Client: The target is Ten1, a subunit of the CST complex, from Dothideomycetes: MSGPVPSNLVLLGDLGKCAPGTKVRFLGCVEEYVIKTGTLRLKHDFSASSAPVVANVDIEHVLERVKRSDLELGTWLNVIGHVEHRPEKGVFIQAVAIWDAGNVDLKAYEKAVEKRKEVG

The starting nanobody, numbered sequentially along its chain, is: QVQLVESGGGLVQAGGSLRLSCAASGRTSRIIFVGWFRQAPGKEREFVAAIMLIFDLTYYADSVKGRFTISRDNAKNTVYLQMNSLKPEDTAVYYCAAKLRHKIDITDPGYWAYWGQGTQVTVSS

Co-folded model of the target and the binder:
Amino acid sequence: MSGPVPSNLVLLGDLGKCAPGTKVRFLGCVEEYVIKTGTLRLKHDFSASSAPVVANVDIEHVLERVKRSDLELGTWLNVIGHVEHRPEKGVFIQAVAIWDAGNVDLKAYEKAVEKRKEVG
Amino acid sequence: QVQLVESGGGLVQAGGSLRLSCAASGRTSRIIFVGWFRQAPGKEREFVAAIMLIFDLTYYADSVKGRFTISRDNAKNTVYLQMNSLKPEDTAVYYCAAKLRHKIDITDPGYWAYWGQGTQVTVSS
């Protein structure tokens, strides 16, 4: 009897450190939906100490569940998906779930992620 | 199976306008994009415009931005290409096409699954 694979709660900026196939959960803010390639680009501003990191999220498998409002610039989204490393194109996430994060407390989120790293 | 039928082509003077229609029928529920390509004699087929049906999001070739508008009427299962400020270099056979895949470059005609028969647009000087 098998259960669902648990997702790893991560910061968007750390997605590049995840092994391909890793199931992750992260928070990101919509920067752009690239129609030409079907890619949802999310950013994270929890730490403004370096160049912004952008996650490339493939939404093909969740299209029927995504609302147009979820794609608007500035919308905060929860994403669950699998990490995919594409040569020359960087880190992509194959989304399995996306939903509006609403009025998310970004500092509480960052603190929760940091606590998981300390315990582990 | 999807069938696409274009209409609205014809002869128009430079600076004029024309509206093309593409009526889709058959098993249309899996279509992600409907778009337009064009082909002038002796040239390769080139991307013009596309609309993503679920979100009504549009994408245009640089050569037509600001002059052409793609839209749809969901109730009639029809996509339109409004062509304004036409130039002689817009003269071509215009093809409607349907794409079933989301993540492959939409400007590449090789990844579009269904095609209409084409409608001639001729822009005279």
């Amino acid at each position: 009897m098998s259960g669902p694979v648990p997702s790893n709660l991560v910061l968007l900026g750390d997605l590049g450190k995840c092994a391909p196939g890793t199931k992750v959960r992260f928070l990101g803010c919509v920067e752009e939906y690239v129609i030409k390639t079907g890619t949802l680009r999310l950013k994270h501003d929890f730490s403004a100490s370096s160049a912004p990191v952008v996650a490339n999220v493939d939404i093909e498998h969740v299209l029927e569940r995504v609302k147009r409002s979820d794609l608007e610039l500035g919308t905060w989204l929860n994403v669950i998906g699998h990490v995919e490393h594409r040569p020359e194109k960087g880190v992509f996430i194959q989304a399995v779930a996306i939903w509006d994060a609403g009025n998310v407390d970004l500092k509480a989120y960052e603190k929760a992620v940091e606590k998981r790293k300390e315990v582990g | 199976q999807v069938q696409l039928v274009e209409s609205g082509g014809g002869l128009v003077q430079a600076g004029g306008s024309l509206r093309l229609s593409c009526a889709a029928s058959g098993r249309t529920s899996r279509i992600i994009f409907v778009g337009w390509f064009r082909q002038a004699p002796g040239k390769e087929r080139e991307f013009v415009a596309a609309i993503m049906l679920i979100f009504d999001l549009t994408y245009y070739a640089d050569s037509v931005k600001g002059r052409f508008t793609i839209s749809r009427d969901n109730a009639k299962n029809t996509v339109y290409l409004q062509m304004n400020s036409l130039k002689p270099e817009d003269t071509a056979v215009y093809y409607c096409a349907a794409k079933l895949r989301h993540k492959i470059d939409i400007t590449d005609p090789g990844y579009w699954a269904y095609w209409g028969q084409g409608t001639q647009v001729t822009v005279s000087s």

Consultant: All structures and binding changes here are computational predictions, not measurements.

Client: What happens with the nanobody changes Tyr59Arg in CDR2 and Lys103Arg in CDR3?

Consultant: The modelled interaction gets much weaker. In the starting design, Tyr59 rests against the target's Lys36, and Lys103 forms a salt bridge with its Asp58, close to its Arg86. An arginine at 59 might repel Lys36, while a bulkier charged group at 103 might fit poorly. The mutant has no reliable placement, and I can't separate the two effects.

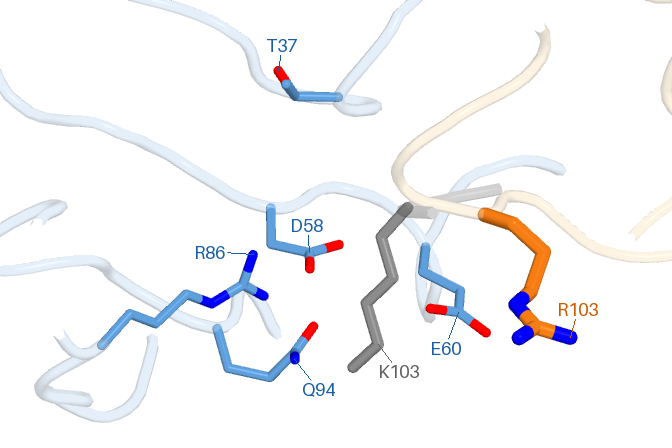
Lys103Arg near the target's Thr37, Asp58, Glu60, Arg86 and Gln94, with the old side chain gray, the new one orange and target residues blue. Here and below, any dashes link polar atoms that lie close in one sampled model; only those that persist from model to model count as bonds in the text.

Client: And Asp105Glu, in CDR3?

Consultant: That is predicted to be harmful. Asp105 lies against the target's Lys36 and forms a salt bridge with it. Glutamate keeps the charge but holds it farther out, which may suit that spacing less well, though the mutant's position is too uncertain to tell.

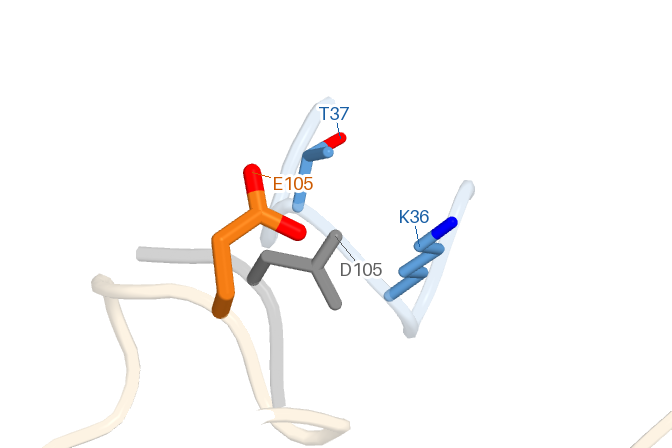
Asp105Glu beside the target's Lys36 and Thr37.

Client: How about Phe55Leu in CDR2 with Ile106Val in CDR3?

Consultant: A large predicted loss. Phe55 covers the target's Leu63, Val66, Lys67, Arg68 and Leu71, a patch of hydrophobic residues and long basic side chains. Ile106 touches the target's Lys36 and shares a backbone hydrogen bond with it. Both replacements are smaller, so either could leave a gap, but no dependable structure emerges. The starting design remains the current lead.

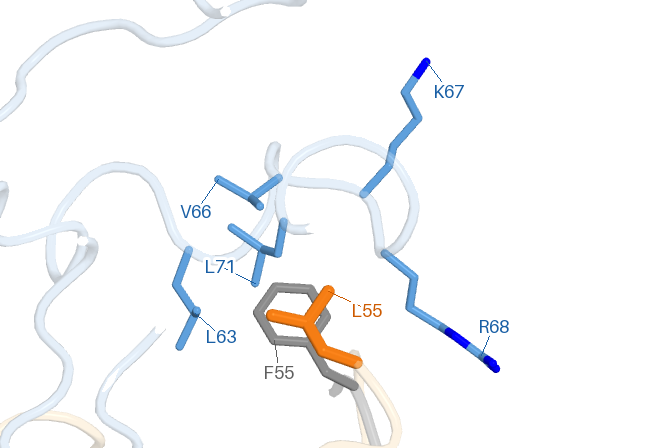
Phe55Leu among the target's Leu63, Val66, Lys67, Arg68 and Leu71.

Client: What about Phe55Tyr together with Ala113Asp in CDR3?

Consultant: The modelled interaction gets stronger, and this mutant becomes the current lead. Tyr55 keeps an aromatic ring on the target's Leu63, Val66 and Leu71, preserves the backbone hydrogen bond to Arg68, and adds a hydrogen bond to the backbone of Leu63. Nearby, the nanobody's Ile54 gains contact with Leu63 and Glu64, and its Asp56 makes a backbone hydrogen bond to Arg68. Its Met52, Leu57 and Tyr59 lose contact with Leu63, Ile35 and Lys36, respectively.

Position 113 has no lasting contact before or after. The tyrosine hydroxyl is thus a plausible source of the gain, but the two changes aren't tested separately.

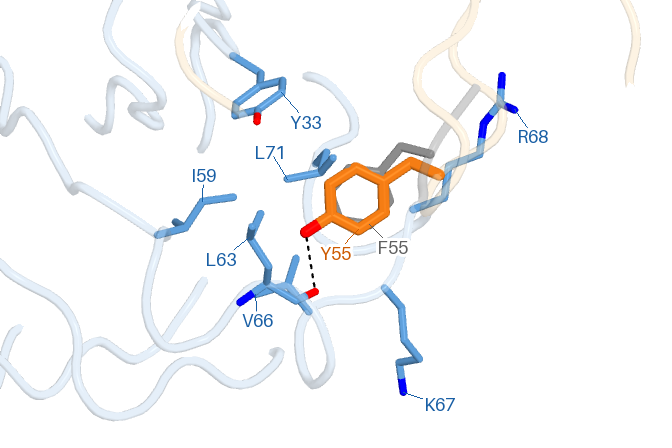
Phe55Tyr with the target's Tyr33, Ile59, Leu63, Val66, Lys67, Arg68 and Leu71.

Client: With those carried forward, what does Ile54Pro do in CDR2?

Consultant: By the model, it is far less likely to bind. Ile54 sits against the target's helical Leu63 and Glu64. Proline has less reach and restricts the backbone right beside Tyr55. Either could matter, though the mutant can't be placed with confidence.

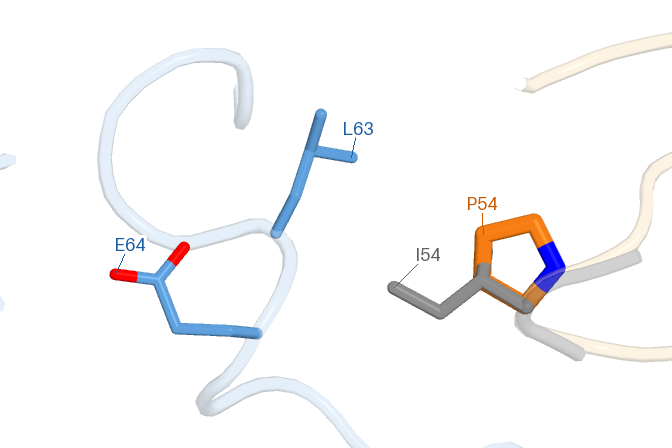
Ile54Pro next to the target's Leu63 and Glu64.

Client: And Ile54Ala?

Consultant: That too is predicted to be very harmful, with no trustworthy bound arrangement. Alanine removes most of the side chain facing Leu63 and Glu64 without imposing proline's constraint. I infer that isoleucine's hydrophobic shape matters here.

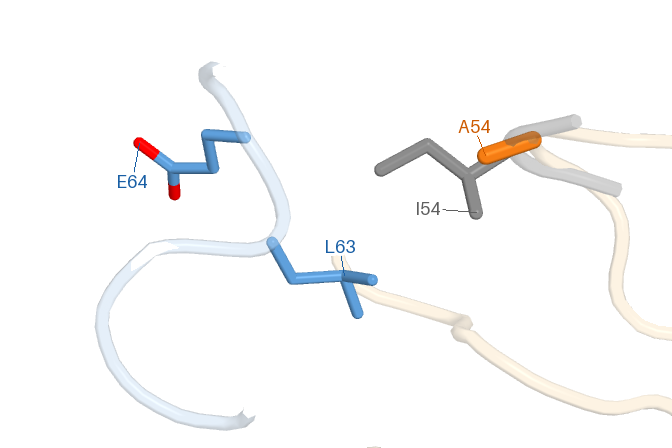
Ile54Ala next to the target's Leu63 and Glu64.

Client: What comes of Lys99Thr, in CDR3?

Consultant: A predicted gain, so it joins the current lead. Neither residue makes a consistent contact with the target. Elsewhere, Tyr55 picks up the target's Ile59, while Leu57 loses contact with Tyr33 and Asp105 loses its salt bridge to Lys36. These shifts don't explain the gain, which may come indirectly through the shape or charge of CDR3.

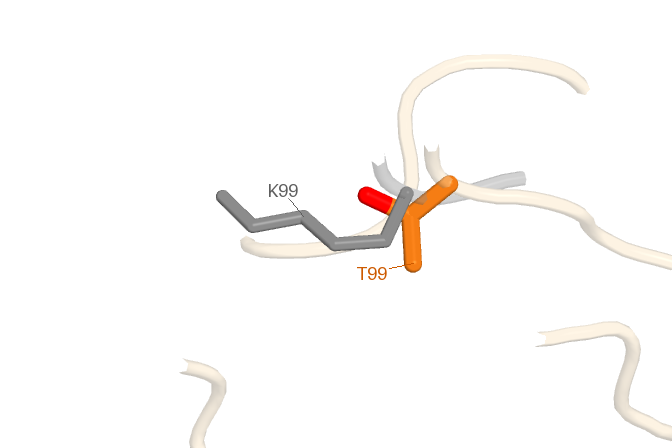
Lys99Thr, with no target residue close enough to be drawn.

Client: Suppose Lys103Ser is combined with Asp105Gln.

Consultant: The modelled interaction gets far weaker. In the current lead, Lys103 lies along the target's Thr37 and Gly38 and forms salt bridges with Asp58 and Glu60. Serine keeps only the Thr37 contact. Gln105 meets Lys36 more fully than Asp105, which now just grazes it. The nanobody's Leu57 and His102 also gain contacts around the target's Tyr33 and Gly38, while Ile54 loses Leu63. The missing salt bridges are the likeliest cause, though the pairing leaves that unproven.

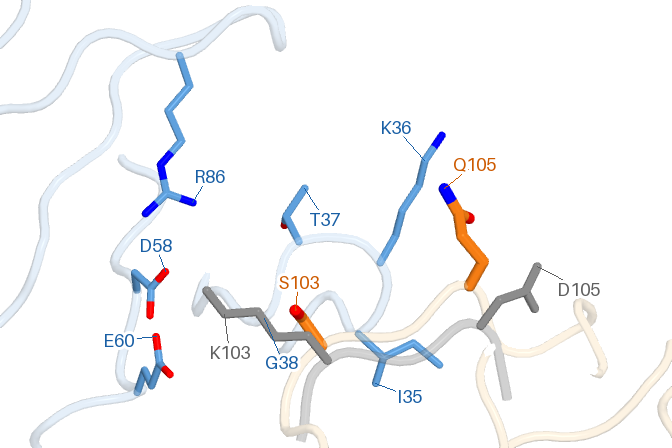
Lys103Ser and Asp105Gln with the target's Ile35, Lys36, Thr37, Gly38, Asp58, Glu60 and Arg86.

Client: How does Phe33Val fare, in CDR1?

Consultant: It is less likely to bind, by the model. The nanobody's Phe33 presses against the target's Ile35, which valine hardly reaches. Leu57 regains the target's Tyr33 and Asp105 regains Lys36, but these apparently don't replace the hydrophobic cover of the larger ring.

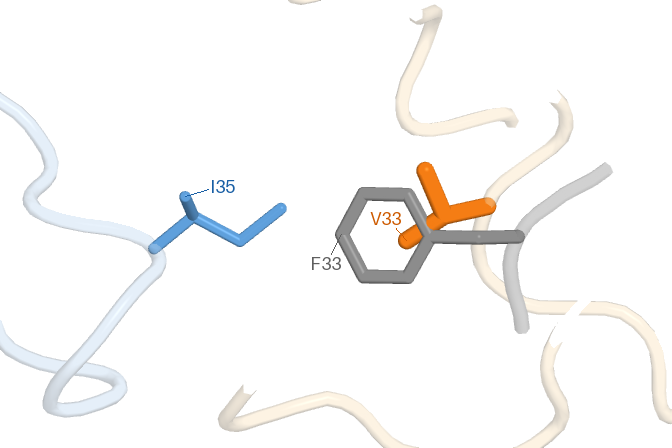
Phe33Val facing the target's Ile35.

Client: What about Leu57Arg in CDR2 plus Lys103Trp?

Consultant: The pair brings a large predicted loss. Leu57 only brushes the target's Tyr33, Arg68 and Leu71, but arginine would put a positive charge near Arg68. Tryptophan at 103 is bulky and cannot form lysine's salt bridges with Asp58 and Glu60. Both are possible causes, and the mutant's placement is unresolved.

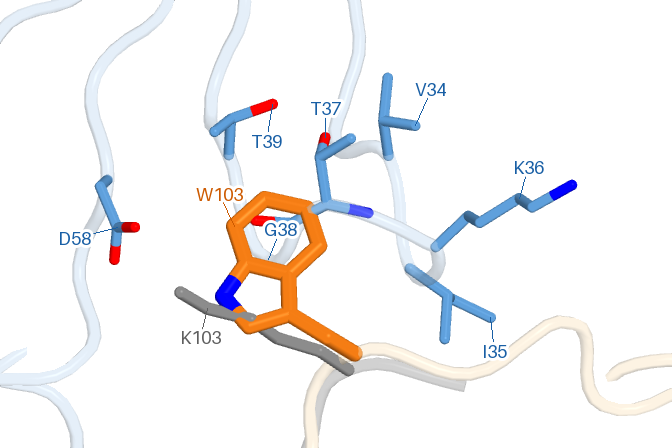
Lys103Trp laid onto the earlier design's pose, near the target's Ile35, Lys36, Thr37, Gly38 and Asp58.

Client: And Tyr55Glu?

Consultant: It is predicted to be strongly harmful. Tyr55 spreads over the target's Ile59, Leu63, Val66, Arg68 and Leu71. Glutamate might seem a partner for Arg68, but it removes the ring and brings a charge to a largely hydrophobic patch. No convincing complex results, and I suspect aromatic packing matters more here than charge pairing.

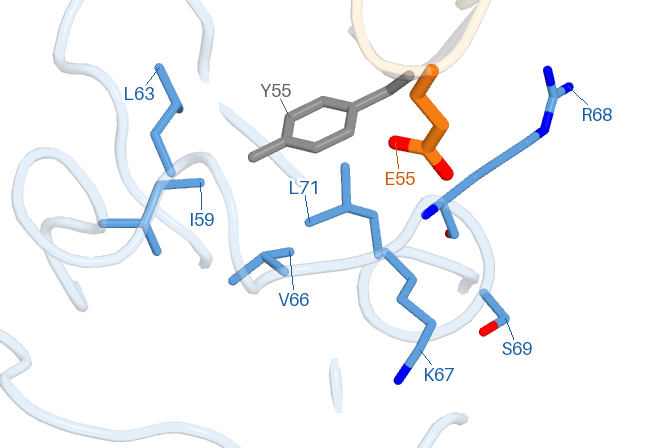
Tyr55Glu laid onto the earlier design's pose, among the target's Ile59, Leu63, Val66, Lys67, Arg68 and Leu71.

Client: What does Leu57Arg do by itself?

Consultant: The modelled interaction gets much weaker, again without a settled position on the target. So even a lightly touching residue can be sensitive, perhaps through crowding or repulsion from the target's Arg68. Since this change is enough for a large loss, the earlier pair says little about Lys103Trp.

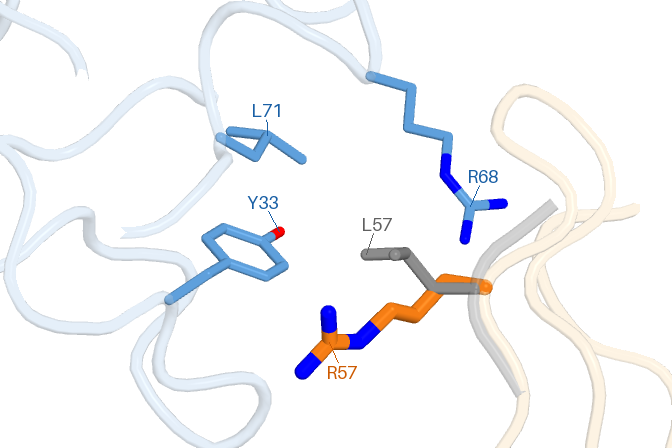
Leu57Arg laid onto the earlier design's pose, near the target's Tyr33, Arg68 and Leu71.

Client: How about Ile104Pro, in CDR3?

Consultant: By the model, binding becomes much less likely. Ile104 shares a main-chain hydrogen bond with the target's Ile35. Proline lacks a backbone amide hydrogen and limits the loop's shape, so it could disrupt that pairing. The mutant's structure is too uncertain to confirm this.

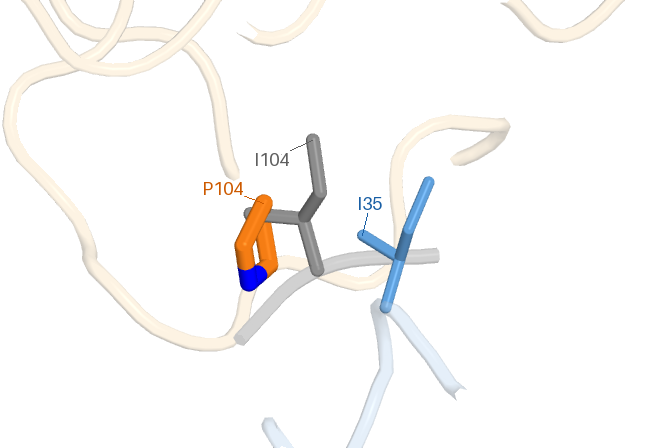
Ile104Pro beside the target's Ile35.

Client: What happens with Ile32Trp in CDR1 and Ile54Phe?

Consultant: Together they are predicted to be very harmful. Ile32 skims the target's Leu63, and Ile54 rests on Leu63 and Glu64. Larger rings may crowd that helix, which would fit position 54 needing a particular shape rather than just bulk. With no reliable arrangement and both changed at once, I can't assign the loss.

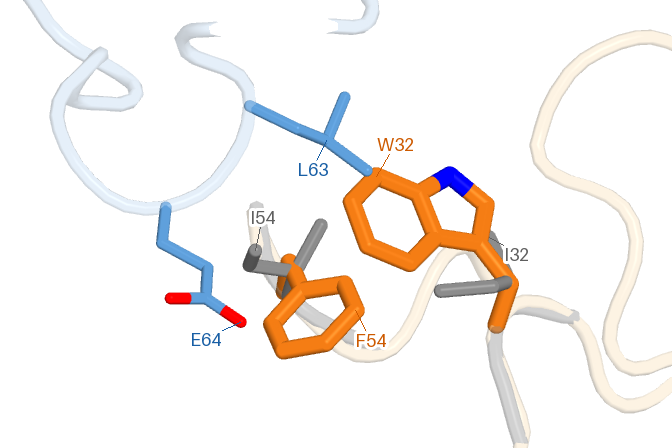
Ile54Phe and Ile32Trp laid onto the earlier design's pose, by the target's Leu63 and Glu64.

Client: And His102Ser, in CDR3?

Consultant: That is predicted to be helpful, and the mutant becomes the current lead. His102 leans on the target's Glu60 and Leu63, whereas serine makes only glancing contact with those and with Tyr33 and Ile35. Lys103 now lies against Glu60 as well as pairing with its charge, although Ile54 loses Leu63 and Tyr55 loses Ile59. The smaller residue may give Lys103 room to settle.

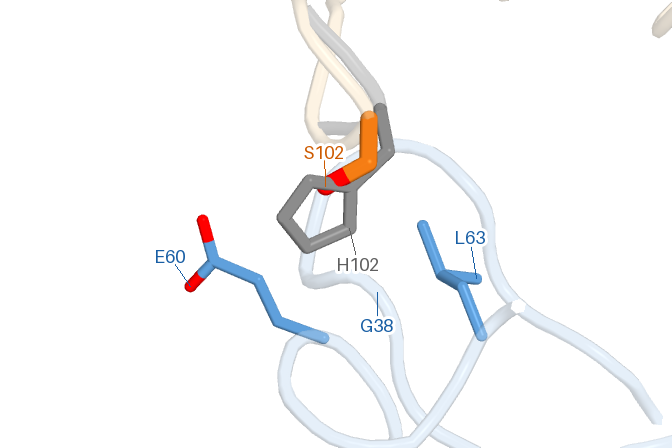
His102Ser near the target's Gly38, Glu60 and Leu63.

Client: From there, what about Ser102Ile with Ile106Phe?

Consultant: A large predicted loss. Ile102 restores packing against the target's Glu60 and Leu63, Phe106 sits on Ile35 as Ile106 does, and Ile54 regains Leu63. The contacts alone don't explain the result. Added bulk may strain CDR3, consistent with serine outdoing histidine at 102, but either change could be responsible.

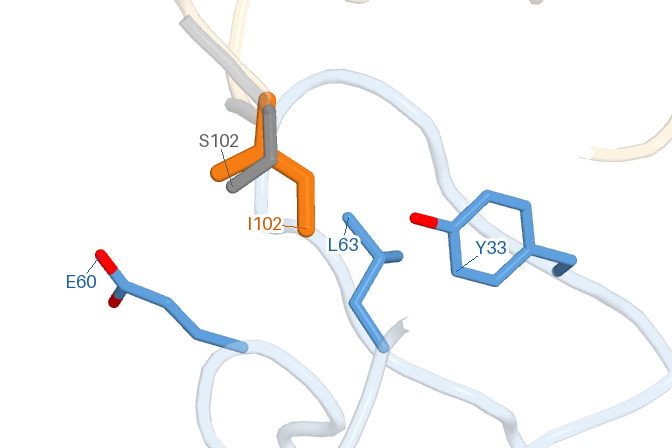
Ser102Ile near the target's Tyr33, Glu60 and Leu63.

Client: Which design comes out best overall?

Consultant: The one carrying Phe55Tyr, Lys99Thr, His102Ser and Ala113Asp. Its modelled interaction is much stronger than the starting design's, and its interface is predicted with confidence.

Its sequence is: QVQLVESGGGLVQAGGSLRLSCAASGRTSRIIFVGWFRQAPGKEREFVAAIMLIYDLTYYADSVKGRFTISRDNAKNTVYLQMNSLKPEDTAVYYCAATLRSKIDITDPGYWDYWGQGTQVTVSS

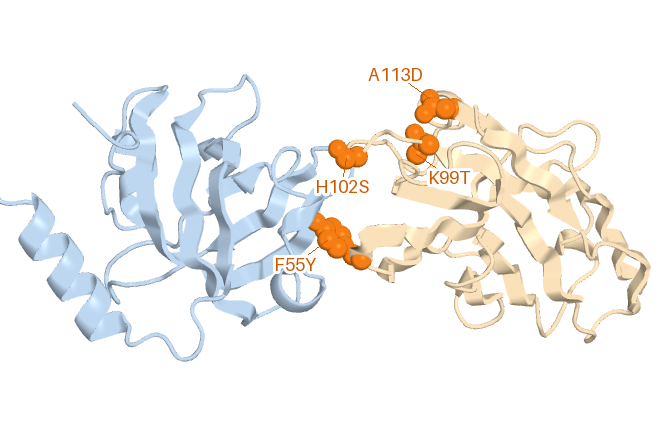
The final complex, with the target pale blue, the nanobody pale orange and side chains that differ from the start as orange spheres.

Client: So what does this target want from a binder?

Consultant: In CDR2, the predictions favor an aromatic residue at 55, with tyrosine covering the target's Leu63, Val66, Lys67, Arg68 and Leu71 and hydrogen-bonding to the backbone of Leu63. Around it, they favor isoleucine at 54 against Glu64 and leucine over arginine at 57. Met52 meets the target's Tyr33, and Asp56 makes a backbone hydrogen bond to Arg68.

The target's Ile35 takes hydrophobic cover from the nanobody's Phe33, Tyr59 and Ile106, while the backbone of Ile104 pairs with Ile35 and Lys36. Lysine at 103 appears to suit the acidic Asp58 and Glu60, although it is never changed alone. The predictions also favor a small serine at 102 and, for unclear reasons, threonine at 99.

They argue against proline at 54 or 104, shrinking 33 or 54, glutamate at 55 or 105, and arginine at 57. Extra bulk around the target's Leu63 also looks unfavorable, though that rests partly on paired changes.